# Point mutations in a minibinder against UPF0235 protein EKL02_04625

The target was UPF0235 protein EKL02_04625 from Burkholderiales.

Target sequence: MSRKEGKPATACLRLQVQVMPNAKRTGVAGMHGDALKIRLQAQPVEGKANEALVRFVADALALPKSAVAVSHGATSRRKLLEIVAPGMTTESVREALLARANAE

Starting 84-residue minibinder: NNYNPDADVEDFRALVRFIEAAEGEISPEDMRAMVRLNARKIRSFVRAKLGDEELIAELRRIERGGASVEAIRRFLDEIERKLQ

Modelled complex:
């Protein structure tokens, strides 16, 4: 089994988020350290919060839900998202999401 | 509760549509990553609706990496064909 060595695999972007469940409106609430704060209308039941988070981020980036997943922190308010977003970087994704906070 | 695969099938179809629409802009690594991110859903509905362990074995091979664009596309097409 041979693979080309040394070629970087840069398919998935990783984005730290801090979830604020049970909010009146879903939206970006700024930064908490390196984590992007995201308000979710979802009840603080972890399965529902994760579903709402994935849907919000995917919609905001014009991606299908299948391009976004919670990879770590599924039962925690601090979560790591993996995002397949061709042509973007983690920084440009963060900036795009923060820009939505300013437009609210 | 019995597992209802319909939502996972619809998510799979959306995945395929996205890959097709992104032709020329999506790398083999991106395609493999999208399959990997959805592997649990794909495995679940393939088992429940198709009962096809060969497709599940192929999914594992794709997850391990190294699959060509053509192999991944053939895998996705085969699932769609069997869902019809």
């Amino acid at each position: 089994m041979s693979r080309k060595e040394g070629k970087p695999a840069t398919a998935c972007l990783r984005l730290q988020v801090q979830v604020m469940p049970n909010a009146k409106r879903t939206g970006v609430a700024g930064m908490h350290g390196d984590a992007l704060k995201i308000r979710l209308q979802a009840q603080p039941v972890e399965g529902k919060a994760n579903e709402a988070l994935v849907r919000f981020v995917a919609d905001a980036l014009a991606l299908p839900k299948s391009a976004v997943a919670v990879s770590h922190g599924a039962t925690s308010r601090r979560k790591l998202l993996e995002i397949v977003a061709p042509g973007m970087t983690t920084e440009s994704v963060r900036e795009a999401l923060l820009a939505r906070a300013n437009a609210e | 509760n019995n597992y209802n695969p319909d939502a996972d099938v619809e998510d799979f179809r959306a995945l395929v549509r996205f890959i097709e629409a992104a032709e020329g802009e999506i790398s083999p690594e991106d395609m493999r990553a999208m399959v990997r991110l959805n592997a649990r859903k794909i495995r679940s509905f393939v088992r429940a609706k198709l009962g096809d362990e060969e497709l599940i074995a192929e999914l594992r091979r794709i997850e391990r990496g190294g699959a060509s664009v053509e192999a991944i596309r053939r895998f996705l097409d085969e699932i769609e064909r069997k869902l019809q």

All structures and binding effects here were computed and would need confirmation by experiment.

## 1. Mutant D11Y

With D11Y, predicted binding came out weaker than for the starting design. D11, in binder helix 1, had formed a salt bridge with target K65, which a neutral tyrosine cannot do. Losing that charge pair was a plausible cause, although the mutant could not be placed reliably on the target.

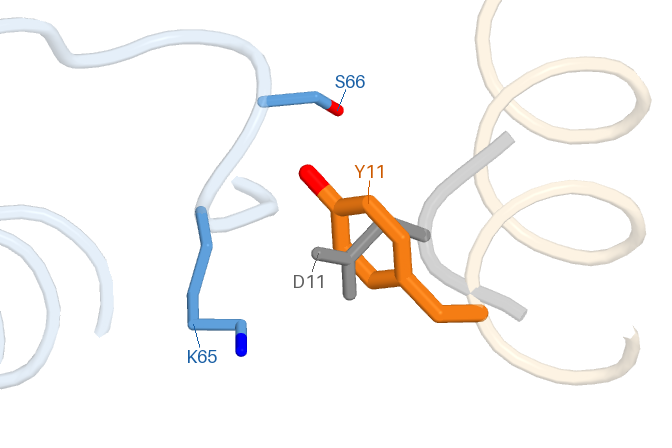
D11Y laid onto the earlier design's pose, with the old side chain in gray, the new one in orange and target K65 and S66 in blue. The close-ups each come from a single predicted structure, whose polar contacts are dashed; a bond that most other predictions lack is treated as absent in the text.

## 2. Mutant N38R

The predicted effect of N38R on affinity was detrimental, and the starting design was retained. N38, in binder helix 2, had rested against target S66 and hydrogen-bonded to its backbone. No dependable binding mode emerged with arginine, whose long, charged side chain probably could not reproduce the geometry of the short amide.

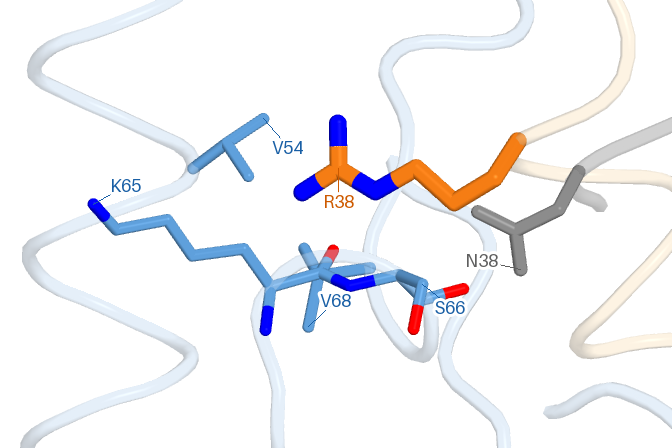
N38R with target V54, K65, S66 and V68.

## 3. Mutant L15M

Versus the starting design, L15M was predicted to bind far better, and it was carried forward. Leucine and methionine at this helix 1 position both lay against target S66, so the contacts alone did not explain the gain. The unbranched, more flexible methionine may have fitted more closely over the small serine.

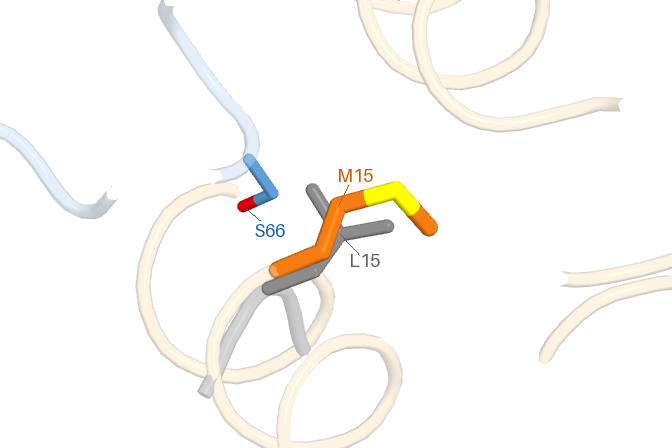
L15M beside target S66.

## 4. Mutant M34Q

The binder with M34Q was predicted to underperform the best design so far, the L15M mutant, by a wide margin. M34, in helix 2, had covered target S66, A67 and V84, whereas the mutant's position on the target was uncertain. Glutamine is close to methionine in size, which suggested that the trouble lay in bringing a polar amide to a largely nonpolar patch.

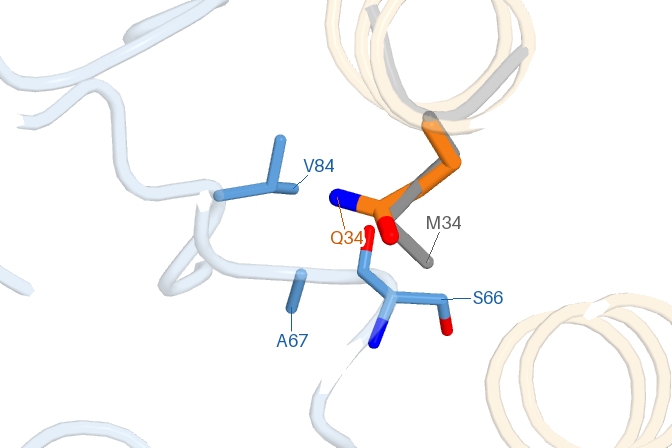
M34Q superimposed on the earlier design's pose, with target S66, A67 and V84.

## 5. Mutant F18L

Our model estimated that F18L greatly diminished binding relative to the best design so far. In that design, F18 of helix 1 sat against target L63, P64 and P86, and aromatic rings often pack well with prolines. The leucine mutant gave no trustworthy complex, suggesting that a smaller aliphatic side chain could not replace the ring despite being hydrophobic.

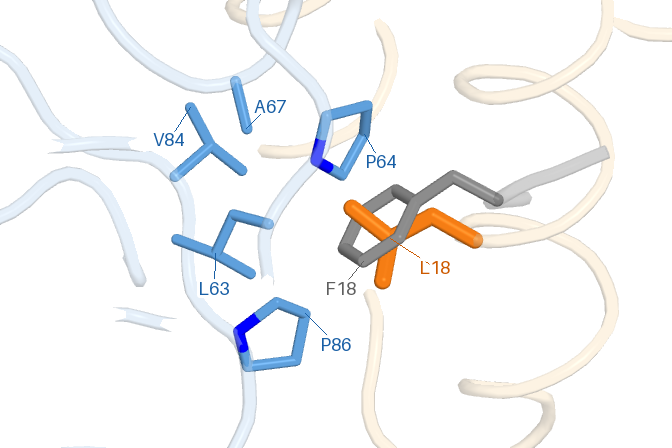
F18L with target L63, P64, A67, V84 and P86.

## 6. Mutant F18K

In the prediction, F18K rendered the binder far less sticky toward the target than the best design so far. The ring that had met target L63, P64 and P86 gave way to a flexible, charged chain, and no clear docking position was found. These nonpolar residues probably offered little to compensate for drawing a lysine out of water.

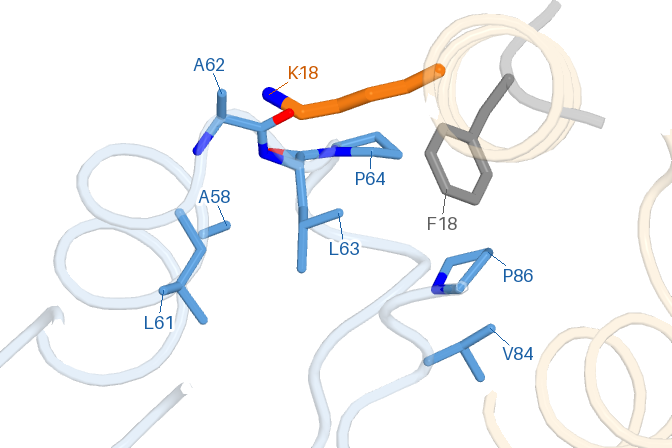
F18K overlaid on the earlier design's pose, with target residues including L63, P64, V84 and P86.

## 7. Mutant L37I

With L37I, computed binding came out about equal to that of the best design so far, and leucine was retained. L37, in binder helix 2, had contacted target C12, A69 and E82. Isoleucine kept the last two and exchanged C12 for target A67, so the site appeared to accept a differently branched hydrophobic residue of the same size.

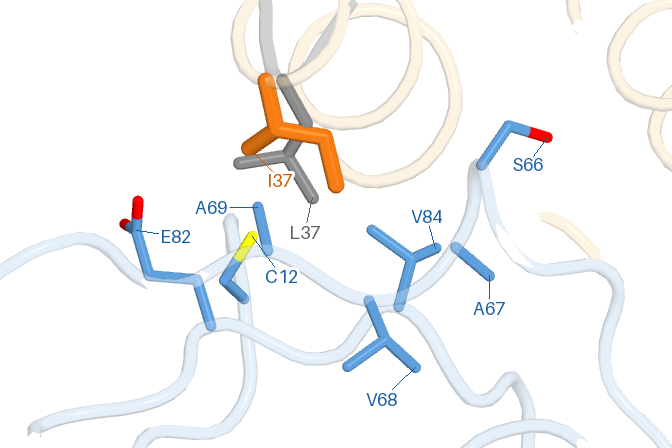
L37I among target residues including C12, A67, A69 and E82.

## 8. Mutant N38D

The expected effect of N38D on affinity was strongly detrimental compared with the best design so far. The mutant's interface could not be resolved with confidence. Aspartate has nearly the shape of asparagine but is charged and lacks the amide NH2, so it may have been unable to keep the hydrogen bond to the backbone of target S66.

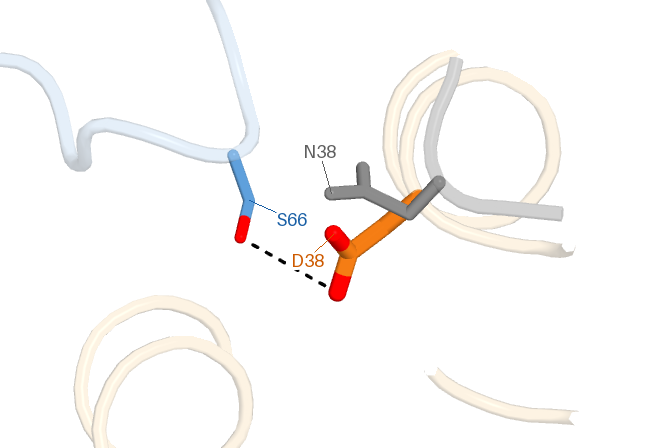
N38D next to target S66.

## 9. Mutant N38V

Versus the best design so far, N38V was predicted to bind far worse. A valine side chain cannot hydrogen-bond to the backbone of target S66, and no convincing bound arrangement was obtained. Together with the arginine and aspartate mutants, this pointed to a specific need for the short, neutral amide.

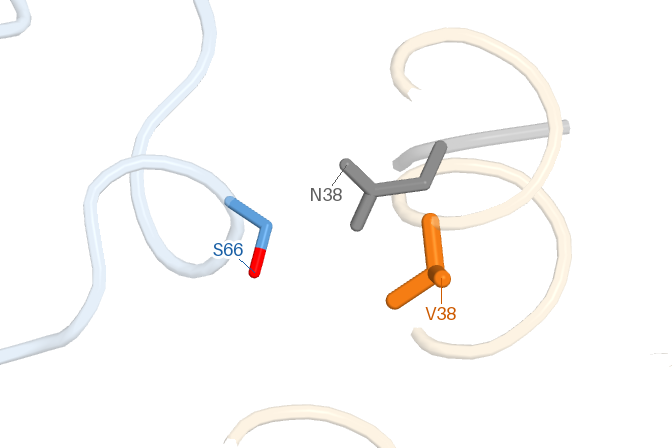
N38V alongside target S66.

## 10. Mutant R36E

The binder with R36E fell far short of the best design so far in predicted binding. R36, in helix 2, had formed a salt bridge with target E82, whereas glutamate made no lasting contact with the target. Binder L37 also shifted from target C12 to A67. Reversing the charge probably turned an attraction into a repulsion.

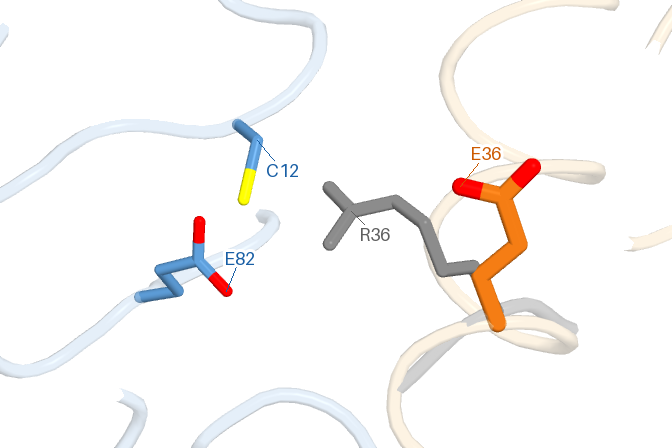
R36E with target C12 and E82.

## 11. Mutant E25D

Our model estimated that E25D left binding about level with the best design so far, and it was not adopted. Both glutamate and aspartate at this binder loop position only grazed target P86. Shortening a peripheral side chain while keeping its charge apparently mattered little.

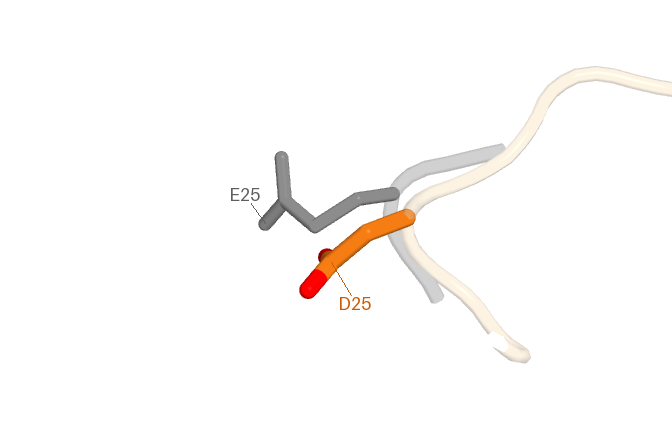
E25D, with no target residue near enough to be drawn.

## 12. Mutant R36D

R36D was predicted to make the binder less sticky toward the target than the best design so far. The salt bridge to target E82 disappeared and aspartate found no stable partner, although binder L37 gained a contact with target A67. Both acidic replacements thus fared poorly, consistent with a preference for positive charge here. The smaller penalty with aspartate may have reflected its shorter reach toward target E82.

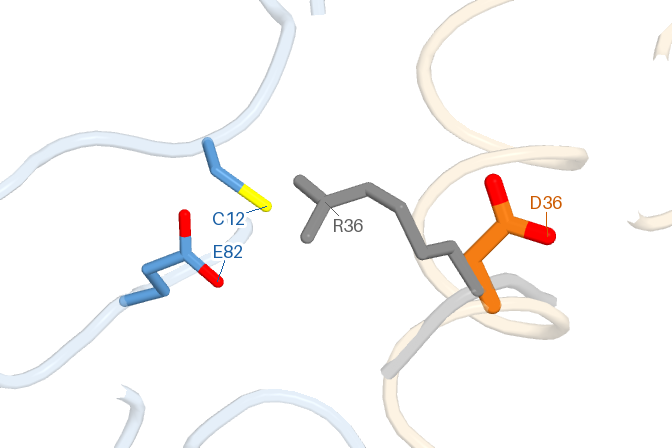
R36D with target C12 and E82.

## 13. Mutant N38Y

With N38Y, modelled binding came out much weaker than for the best design so far. The mutant could not be confidently positioned on the target. Tyrosine can donate a hydrogen bond, but its hydroxyl sits at the end of a bulky ring, probably too far out to meet the backbone of target S66 as asparagine had.

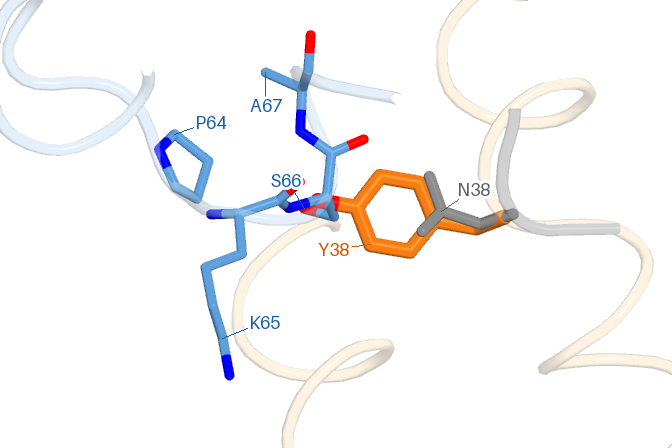
N38Y laid onto the earlier design's pose, with target P64, K65, S66 and A67.

## 14. Mutant A33G

The computed effect of A33G on affinity was detrimental relative to the best design so far. This helix 2 position only brushed target A11, C12 and V84 before and after the mutation, and binder L37 gained a contact with target A67, so the contacts did not account for the loss. Glycine may have destabilized the helix, which alanine tends to support.

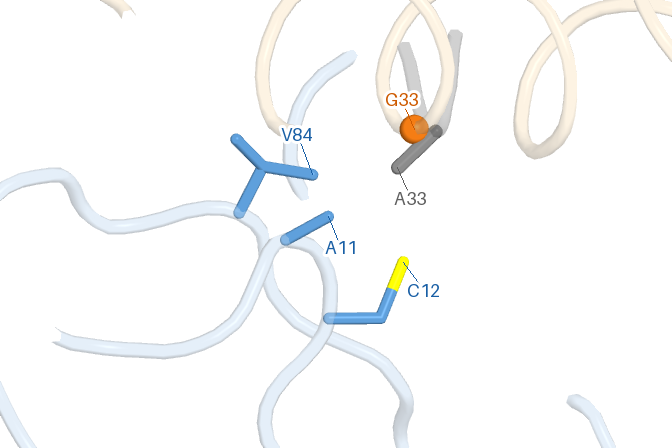
A33G with target A11, C12 and V84.

## 15. Mutant E29G

Versus the best design so far, E29G was predicted to bind about equally well, and glutamate was kept. E29, in binder helix 2, had leaned on target A11, which glycine scarcely reached. That contact seemed to contribute little, as might be expected of a charged side chain meeting a lone methyl group.

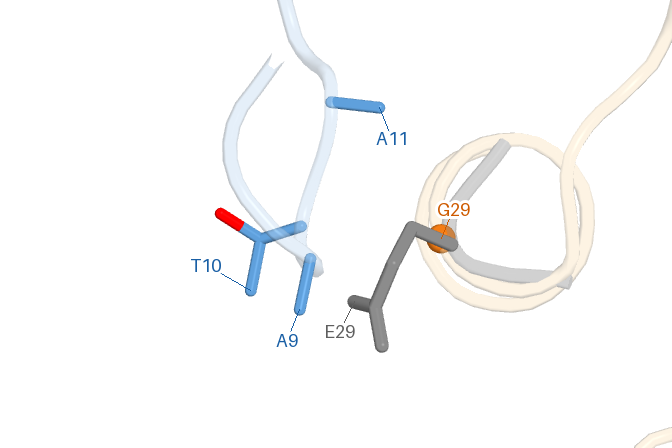
E29G with target A9, T10 and A11.

## 16. Mutant F18S

The binder with F18S greatly underperformed the best design so far in computed binding. Serine still touched target P64 and formed a hydrogen bond to target S66, but it no longer reached L63 or P86. The binder also lost the salt bridge from D11 to target K65 and the contact from M15 to target S66. The new hydrogen bond apparently could not offset the loss of the ring, which may have helped seat the rest of helix 1.

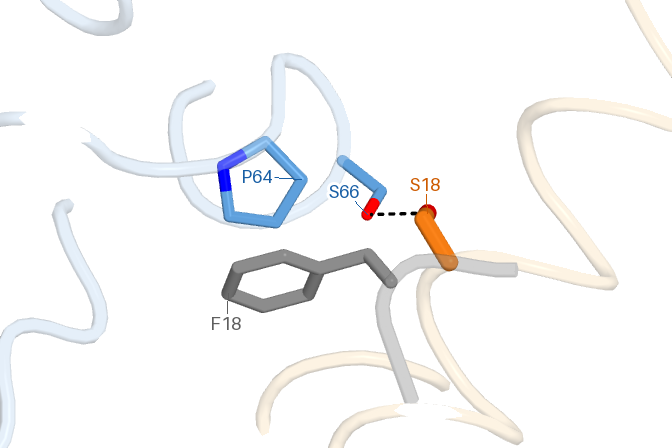
F18S with target P64 and S66, the old binder laid onto the new pose.

## 17. Mutant L37Q

Our model estimated that L37Q sharply diminished binding compared with the best design so far. Leucine had nestled against target C12, A69 and E82, while glutamine yielded no reliable complex. Since isoleucine had been tolerated, nonpolar character seemed to matter more here than exact shape.

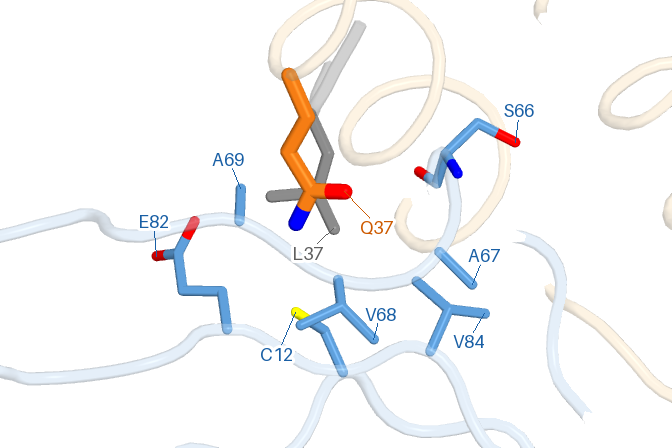
L37Q among target residues including C12, A67, A69 and E82.

## 18. Mutant D30Q

In the prediction, D30Q rendered the binder stickier toward the target than the best design so far, and it was carried forward with L15M. D30, in helix 2, had contacted only target V84, whereas glutamine also reached target A11 and P86. Its extra length and lack of charge probably suited this nonpolar surface.

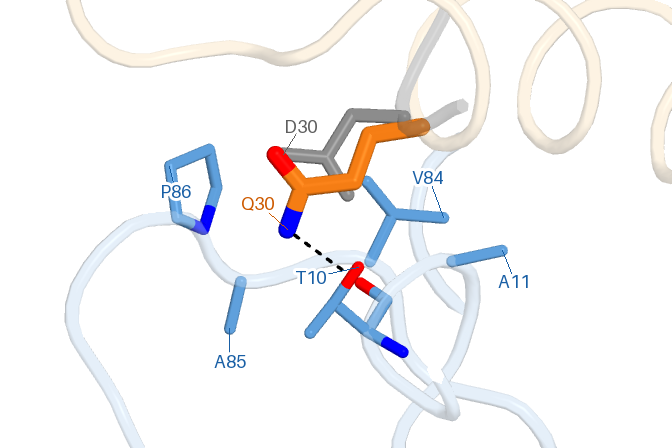
D30Q with target T10, A11, V84, A85 and P86.

## 19. Mutant F18V

With F18V, predicted binding came out far weaker than for the best design so far, which now carried L15M and D30Q. Valine kept the contact with target P64 but lost L63 and P86, and binder loop residue I26 also lost its contact with target P86. The small side chain seemed unable to span the patch that phenylalanine had covered.

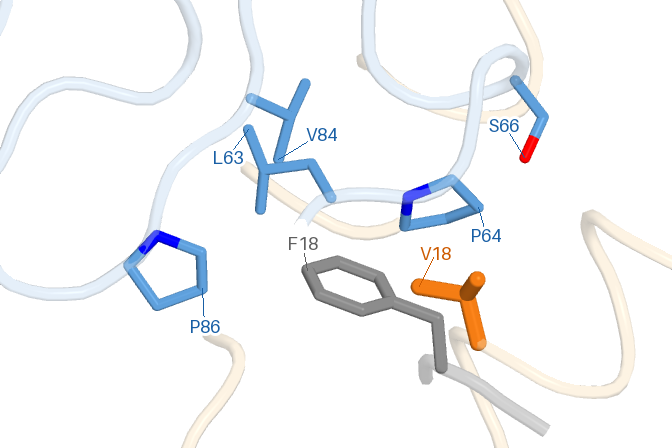
F18V with target L63, P64, S66, V84 and P86.

## Final design and target preferences

The best design overall combined L15M and D30Q. It was predicted to bind far better than the starting design, and its interface was modelled with confidence.

Final sequence: NNYNPDADVEDFRAMVRFIEAAEGEISPEQMRAMVRLNARKIRSFVRAKLGDEELIAELRRIERGGASVEAIRRFLDEIERKLQ

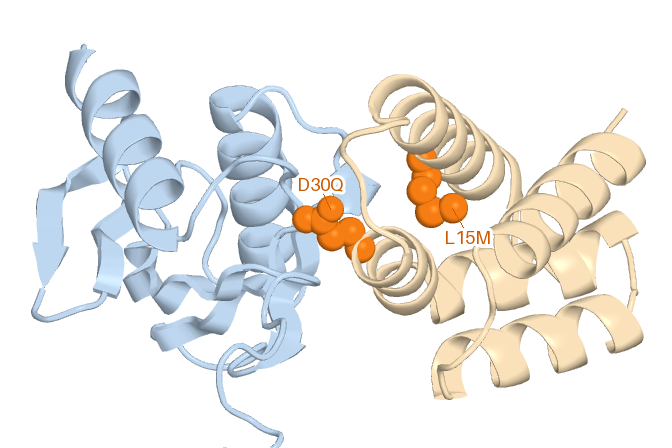
The whole final complex, with the target in pale blue, the binder in pale orange and the side chains changed by L15M and D30Q as orange spheres.

The predictions favored a binder that covered the target's nonpolar surface with side chains of sufficient reach. Phenylalanine at binder position 18 spanned target L63, P64 and P86, with binder I26 also meeting P86. Methionine was preferred to leucine at position 15, against target S66, and to glutamine at position 34, over target S66, A67 and V84. Position 37 accepted leucine or isoleucine beside target A69 and E82, while position 30 did better with neutral glutamine than with aspartate, extending across target A11, V84 and P86.

Three polar interactions were also favored: an acidic residue at binder position 11 paired with target K65, arginine at position 36 paired with target E82, and asparagine at position 38 hydrogen-bonded to the backbone of target S66. Binder positions 25 and 29 each tolerated the one mutation tried. The predictions argued against smaller or non-aromatic residues at position 18, polar residues at 34 or 37, negative charge at 36, glycine at 33, tyrosine at 11 and every tested replacement for the asparagine at 38.